Side-chain swaps in a minibinder against a Paraburkholderia phage-related protein

Target, a phage-related protein from Paraburkholderia: MYKISNVKPLAFCGSALTDLKRFPEKTRNEAGRQLRRVQHGLDPHNWKPMNPVGPGVREIRIRDEHGAFRVLYAASIRNAIHVLHCFKKKTEKTAFTDLSLARQRYRAALIQEESEL

Starting binder, 70 residues: NNMSPAQRQAHAELALDIVREIFRIQRLAREQGLTPDMAETLRDYFEMIRNFHRDNATDEELAAVIAEAQ

Structure prediction before any mutation:
Amino acid sequence: MYKISNVKPLAFCGSALTDLKRFPEKTRNEAGRQLRRVQHGLDPHNWKPMNPVGPGVREIRIRDEHGAFRVLYAASIRNAIHVLHCFKKKTEKTAFTDLSLARQRYRAALIQEESEL
Amino acid sequence: NNMSPAQRQAHAELALDIVREIFRIQRLAREQGLTPDMAETLRDYFEMIRNFHRDNATDEELAAVIAEAQ
């Protein structure tokens, strides 16, 4: 008898899904595996808190032959895992812009949750 | 830089929160010892603040952020 799994859905903010699809195939597949772990209430294998983006925001960290990649997500907003932003770590300016974008998307997700009565 | 005034403000607010987090972690490390995770986080955050300064902020804006965080 199979246990009925209570798997949280993914909600991709802005262009986050498109950006994830542009990762190299191996990297994208690894990000998908880590996000599936999060959907089942598990921690990703390699992650850091990113509190300046928002309370409970985490950064999934993936490094392979293609470089260093990041997936920012929040699990604390409503009944979904909000994938805020997916990017390759390139320059420090790109990283700051990426965090600012994720923070804007986090705030937008909170506003949308509150407006649904 | 071609950022809008709103984007500049958002970057300054993020920088402020990062500097506050740096101070929080440094305080925790003094009280409980520096862990490898803390050291890595601090290194990442310092890098972010250096980039904020180089690409997004004047010396005066950075000084204001640091003063506000203290």
């Amino acid at each position: 008898m199979y246990k009925i799994s209570n798997v949280k859905p993914l909600a991709f903010c802005g262009s986050a899904l498109t950006d994830l699809k542009r990762f190299p195939e191996k990297t994208r597949n690894e990000a998908g595996r880590q996000l599936r772990r999060v959907q089942h209430g598990l921690d990703p294998h390699n992650w850091k808190p990113m509190n300046p983006v928002g309370p409970g925001v985490r950064e999934i960290r993936i490094r392979d032959e293609h470089g260093a990649f990041r997936v920012l997500y929040a699990a604390s907003i409503r009944n979904a895992i909000h994938v805020l932003h997916c990017f390759k770590k390139k320059t420090e300016k790109t990283a700051f812009t990426d965090l600012s974008l994720a923070r804007q998307r986090y705030r937008a997700a909170l506003i949308q949750e509150e407006s649904e009565l | 830089n071609n950022m809008s005034p709103a984007q500049r403000q958002a970057h300054a607010e993020l920088a402020l929160d990062i500097v506050r987090e740096i101070f929080r972690i440094q305080r925790l490390a003094r009280e409980q010892g520096l862990t490898p995770d803390m050291a890595e986080t601090l290194r990442d955050y310092f890098e972010m603040i250096r980039n904020f300064h180089r690409d997004n902020a004047t010396d005066e804006e950075l000084a204001a952020v640091i003063a506000e965080a203290q």

All structures and outcomes here were computed rather than measured, with each effect judged by comparing predicted interfaces.

The site on the target had a nonpolar centre, formed by M50, P52, F96 and L99. Its rim was mostly basic, including K48, R61, K89, R103 and R107, and a loop carrying E92, K93, T94 and A95 ran alongside.

The starting binder met this surface with two helices. On helix 1, L14 and I18 lay against target P52 and F96, while E13 and D17 formed salt bridges with target R107 and R103, respectively. On helix 2, Y45, M48 and F52 covered more of the centre, and D37, E40 and D44 paired with the basic rim. Each candidate was made from the best design so far, initially this starting sequence.

1. R54K probably made no difference to predicted binding. On binder helix 2, R54 had formed a salt bridge with target E92. Lysine kept the charge but lost the pairing and sat near the like-charged target K93, which suggested that this bridge contributed little. The swap was not kept.

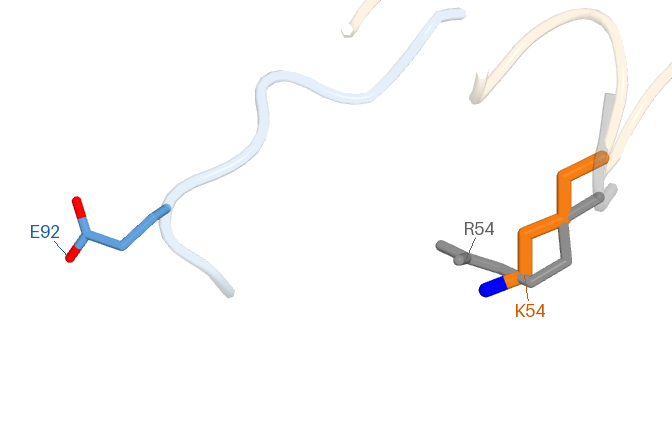
R54K beside target E92, with the old side chain gray, the new one orange and the target's residues blue. Throughout, dashed lines are the polar contacts of just the one model drawn; the text follows the consensus of the predictions, so the two can differ.

2. The helix 2 swaps E47Y and F52M in the binder greatly weakened predicted binding. E47 had paired with target K89 and touched E92, while F52 had rested against target F96. The candidate could not be placed reliably on the target, so its new contacts were unknown and neither swap could be blamed alone. Both were dropped.

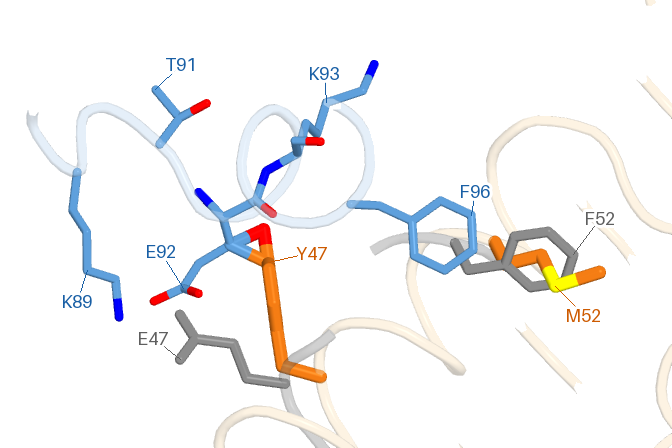
E47Y and F52M with target K89, E92, K93 and F96.

3. The sequence containing E21D and E47D was predicted to bind about as tightly as the best design so far. Each swap shortened an acidic side chain by one carbon. Binder position 21, on helix 1, lost its contact with target P52, and position 47 no longer reached target K89 or E92. Some contacts elsewhere also went, including the bridge from binder D44 to target R61. These interactions appeared dispensable, but the swaps brought no gain and were set aside.

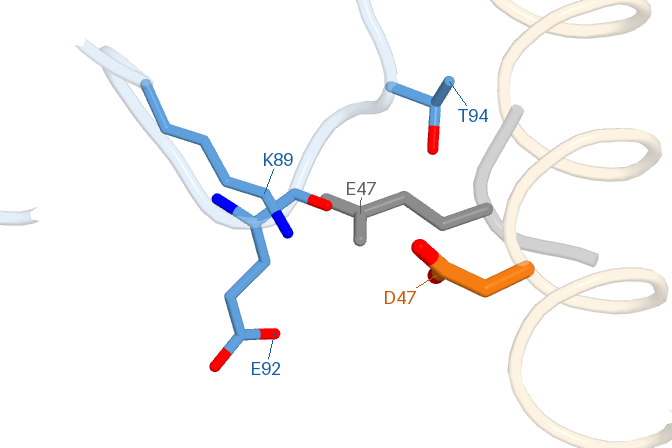
E47D with target K89, E92 and T94.

4. L14M: modelled binding held steady against the best design so far. Binder L14 lay at the heart of the interface, against target P52, F96, L99, S100 and R103. Methionine retained all of these except S100, plausibly because a flexible nonpolar chain of similar size could fill much the same space. Leucine stayed.

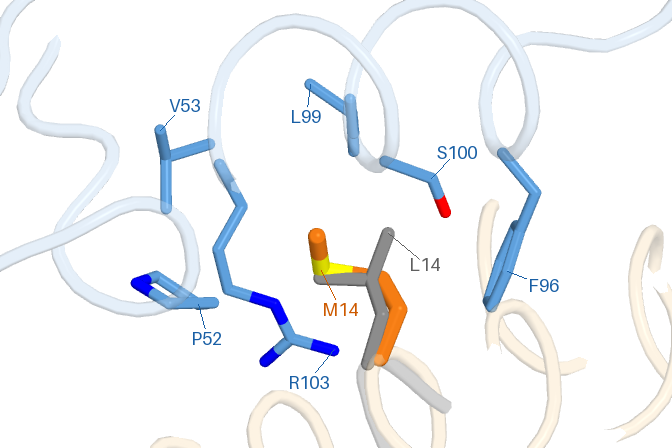
L14M among target P52, F96, L99, S100 and R103.

5. Y45L probably had no real effect on computed binding. The tyrosine, on binder helix 2, had covered target M50 and P52, whereas leucine only grazed P52. Nearby salt bridges rearranged: target K48 exchanged binder D37 for D44, and target R61 lost binder E40 and D44. The aromatic ring seemed inessential here, although the swap was not adopted.

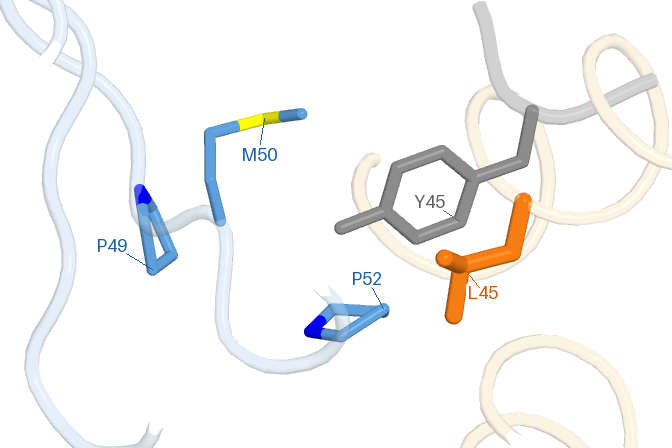
Y45L with target P49, M50 and P52.

6. The paired swaps A15L and D44R in the binder sharply weakened modelled binding. A15, on helix 1, had sat against target F96, and D44, on helix 2, had bridged target R61 and K89. No dependable arrangement of the complex emerged. Leucine may have crowded F96, or arginine may have been repelled by the basic rim, but the effects could not be separated. Neither was kept.

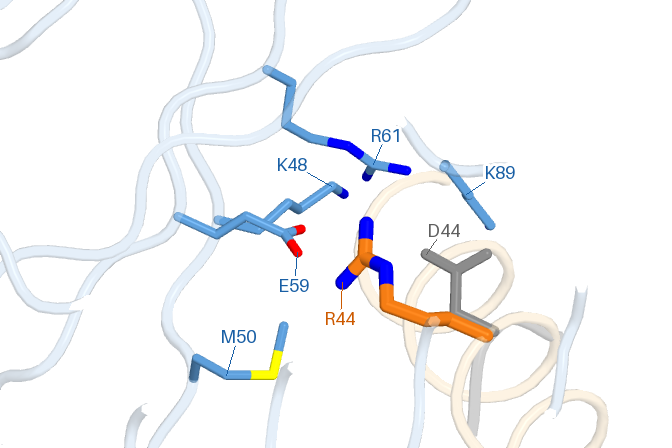
D44R laid onto the earlier design's pose, with target K48, E59, R61 and K89.

7. The sequence containing L14V and F52M was expected to bind far more loosely, and it was discarded. Both original binder residues had touched target F96, and L14 had also reached across much of the centre. The position of the new binder was too uncertain for contacts to be read. Valine is shorter than leucine and less suited to helices, which offered one explanation, but F52M had also been present in candidate 2 and could have contributed.

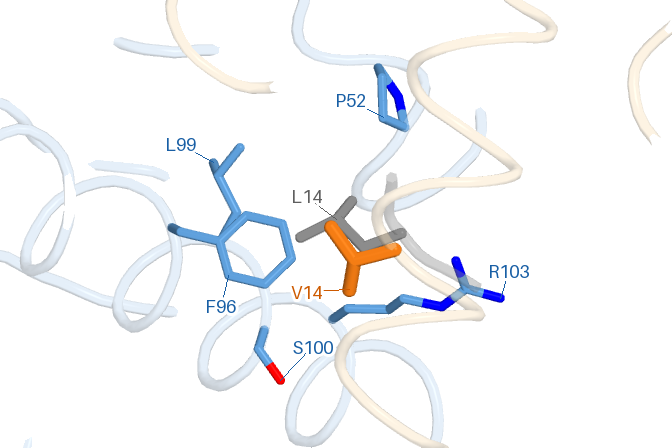
L14V with target P52, F96, L99, S100 and R103.

8. I18K with R54V: predicted binding deteriorated greatly against the best design so far. Binder I18 had contacted target P52 and F96, and R54 had paired with target E92. The candidate had no trustworthy placement and was dropped. Since candidate 1 had lost the E92 bridge without cost, a charge pushed into the nonpolar centre seemed the likelier cause, although I18K was never tested alone.

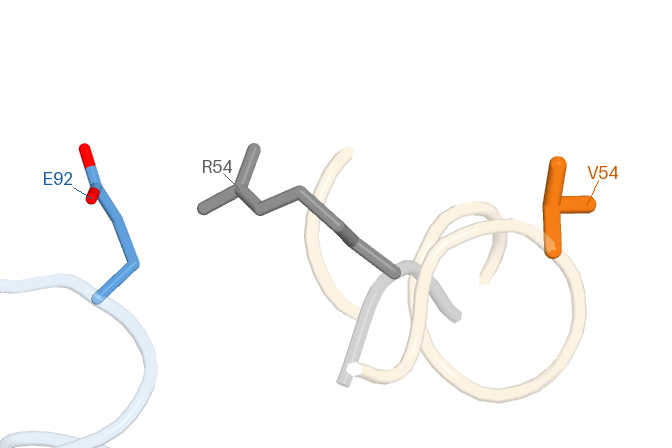
R54V laid onto the earlier design's pose, beside target E92.

9. N51H probably left predicted binding where it was. On binder helix 2, N51 had touched target E92 and hydrogen-bonded to its backbone. Histidine leaned on target K93 instead, and the bridge from binder R54 to E92 disappeared. One loop contact had apparently been traded for another of similar worth, and the starting design remained in place.

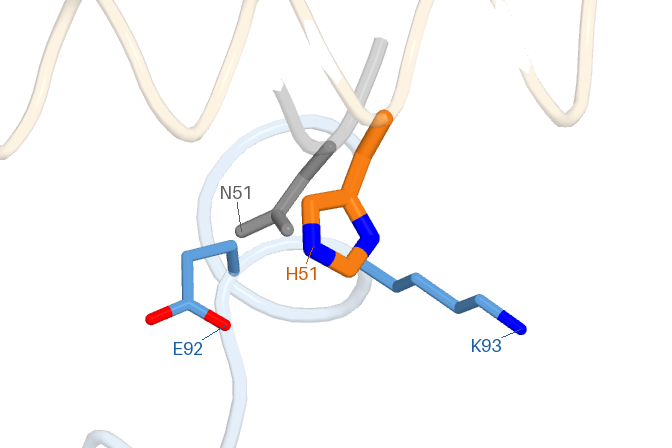
N51H with target E92 and K93.

10. The helix 1 swap A10E in the binder left computed binding essentially as it was. Alanine had only brushed target S100 and Q104, while glutamate formed a salt bridge with target R103. That arginine already had a partner in binder D17, and exposed ion pairs often barely repay the cost of shedding water, which may explain the lack of gain. The swap was not retained.

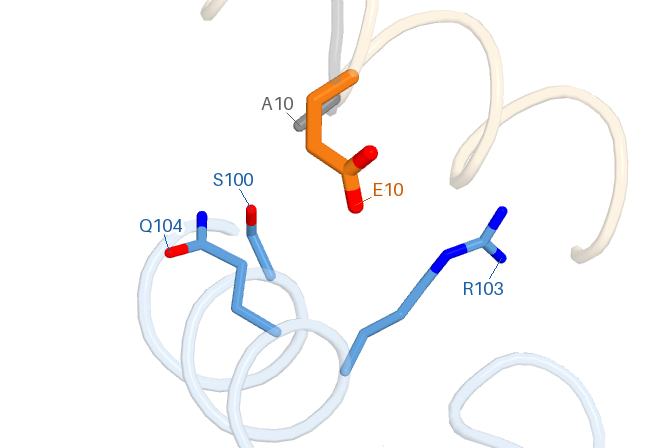
A10E with target S100, R103 and Q104.

11. The sequence containing E13R and E21K bound the target far more loosely in the prediction. Binder E13 had paired with target R107, and E21 had lain against target P52. No reliable complex was obtained after the two charge reversals. Repulsion between a more positive helix 1 and the target's basic rim was a reasonable inference, with each swap's share unknown. Both were rejected.

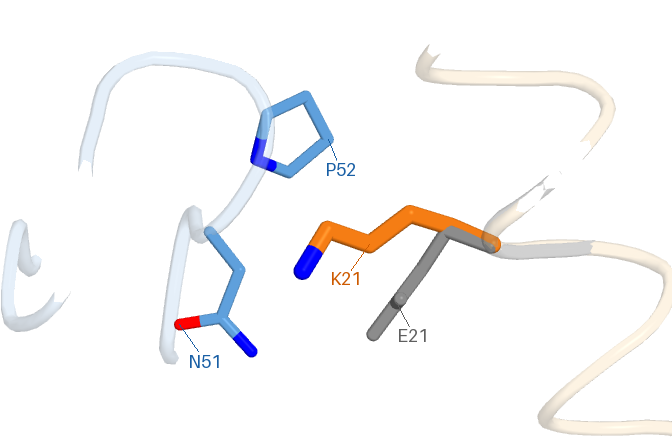
E21K laid onto the earlier design's pose, with target N51 and P52.

12. E47K with F52S: modelled binding fell below that of the best design so far. Binder K47 gave up the bridge to target K89 for one to E92, and S52 still touched target F96. Binder N51 and R54 lost their polar links to E92, and D44 lost its bridge to target R61. Serine offered F96 much less nonpolar surface than phenylalanine had, a plausible cause that this pair did not isolate. Neither swap was carried forward.

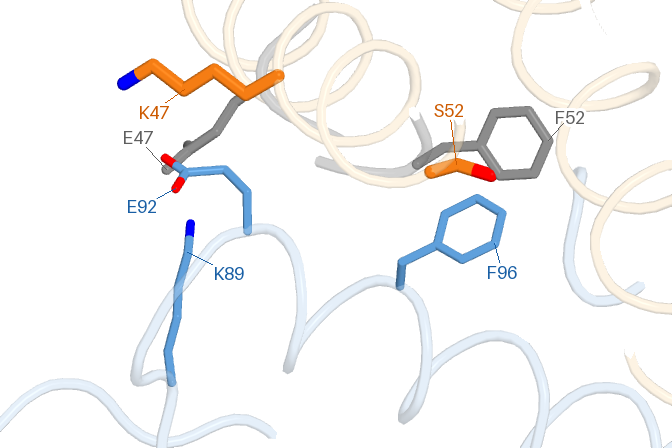
E47K and F52S with target K89, E92 and F96.

13. D17E with Y45I probably impaired binding, and by a large predicted margin. Binder D17 had touched target P52 and bridged R103, while Y45 had covered target M50 and P52. The candidate could not be positioned with any certainty, so contacts did not explain why such mild-looking swaps cost so much. Leucine had been tolerated at position 45, leaving isoleucine's branching near the backbone, glutamate's extra length, or both as possibilities. The pair was dropped.

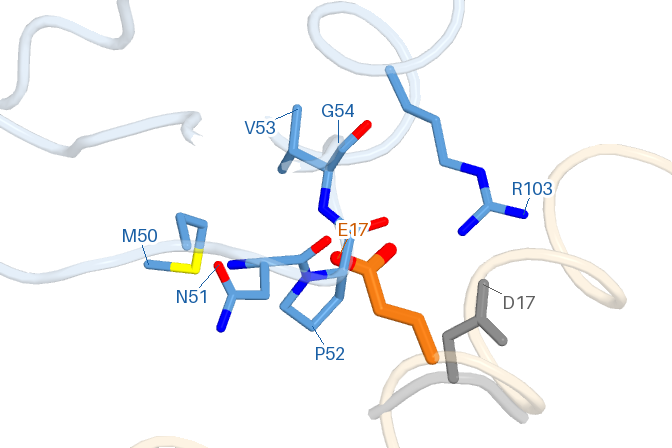
D17E laid onto the earlier design's pose, with target N51, P52, V53 and R103.

14. The aromatic swap F52W in the binder strengthened predicted binding. Tryptophan lay against target F96, as phenylalanine had, and gained no new partner. Its larger ring presumably covered F96 more fully. The gain came even though binder N51 lost its hydrogen bond and R54 its salt bridge to target E92. This candidate became the best design so far.

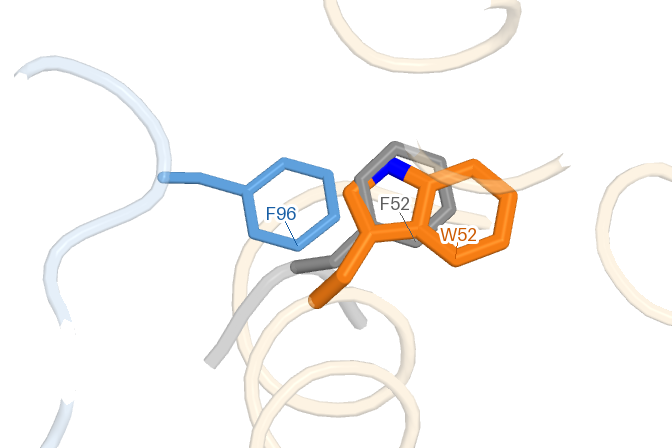
F52W beside target F96.

15. The sequence containing A10G was predicted to bind more loosely than its W52 parent. The light contact of binder A10 with target S100 and Q104 vanished, and glycine made no lasting contact of its own. Because glutamate had been tolerated here, the loss may have reflected glycine's tendency to destabilize helices more than any need for alanine itself. A10 stayed.

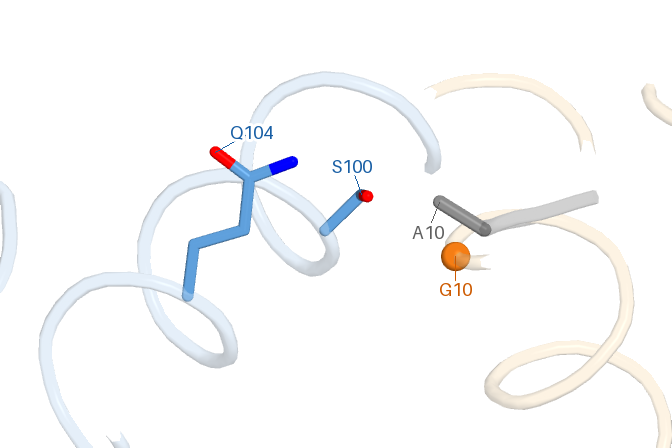
A10G with target S100 and Q104.

16. M48A with N56F: computed binding improved over the best design so far. In that design, binder M48 had contacted target M50 and L99, whereas the small alanine sat against target A95 and F96. Farther along helix 2, N56 had lacked a consistent partner, and phenylalanine reached target F96 and T97. Binder H11 gained a hydrogen bond to target S100, and D44 switched from target R61 to K89. Less bulk at position 48 may have let the helix settle closer while the new ring extended the interface, but neither swap was tested alone. Both were carried forward with W52.

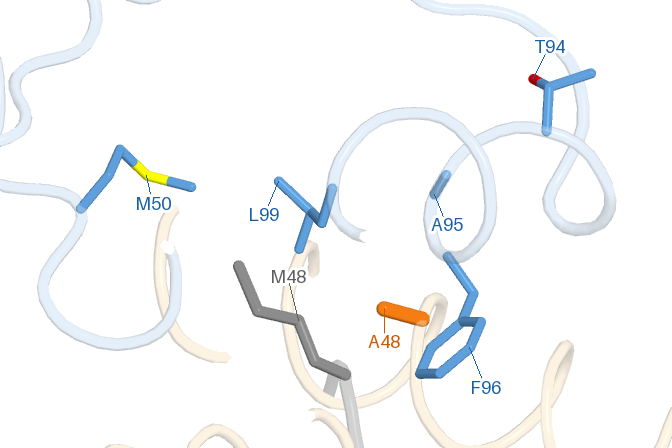
M48A with target M50, T94, A95, F96 and L99.

17. E47S with N51H probably improved predicted binding further. In the parent, binder E47 had touched target E92, and N51 had again been hydrogen-bonded to that residue's backbone. S47 bonded instead to the backbone of target T94, while H51 lay against target A95, F96 and T97 and bonded to the F96 backbone. N51H alone had been neutral in candidate 9, so any benefit from histidine apparently depended on S47 or the swaps already adopted. Both were kept.

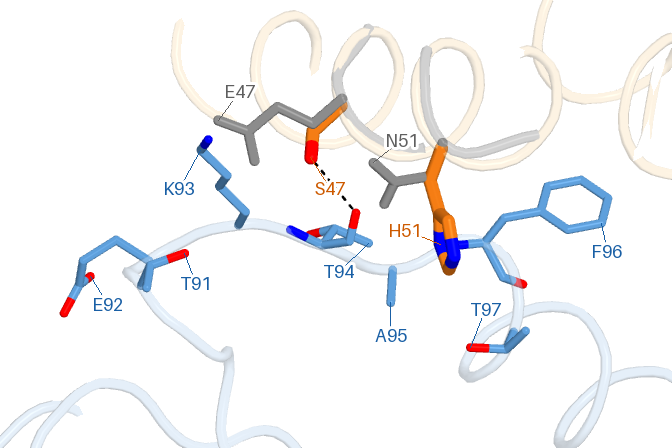
N51H and E47S with target E92, T94, A95, F96 and T97.

Candidate 17 was the best design overall. It carried E47S, M48A, N51H, F52W and N56F, and was predicted to bind far better than the start, with a confidently modelled interface.

Final binder: NNMSPAQRQAHAELALDIVREIFRIQRLAREQGLTPDMAETLRDYFSAIRHWHRDFATDEELAAVIAEAQ

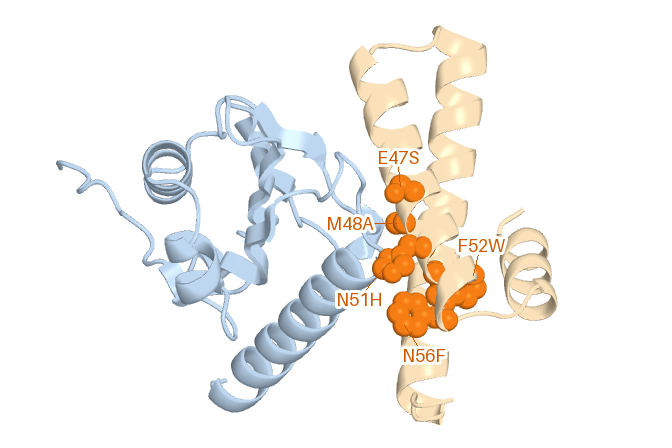
The whole final complex, with the target pale blue, the binder pale orange and the side chains that differ from the start as orange spheres.

The predictions favored a binder that surrounded target F96 and covered P52. On helix 1, this meant nonpolar side chains at binder positions 14 and 18, with leucine or methionine acceptable at 14, and H11 alongside. On helix 2, tryptophan at 52 gave the only gain traceable to a single swap. Small residues at 47 and 48, which hydrogen-bonded to the backbone of target T94, were favored in combination with rings at 51 and 56 that reached target T97. Binder position 45 accepted tyrosine or leucine.

Around that centre, the favored designs kept acidic binder residues facing the target's basic rim: E13 to R107, D17 to R103, E40 to R61 and R70, and D44 to K89. Bridges to target E92 were dispensable, and an extra one to R103 added nothing evident. The predictions argued against glycine at binder position 10. On the weaker evidence of paired swaps, they also argued against positive charge at 13, 18, 21 or 44, valine at 14, a smaller nonaromatic residue at 52, and D17E together with Y45I.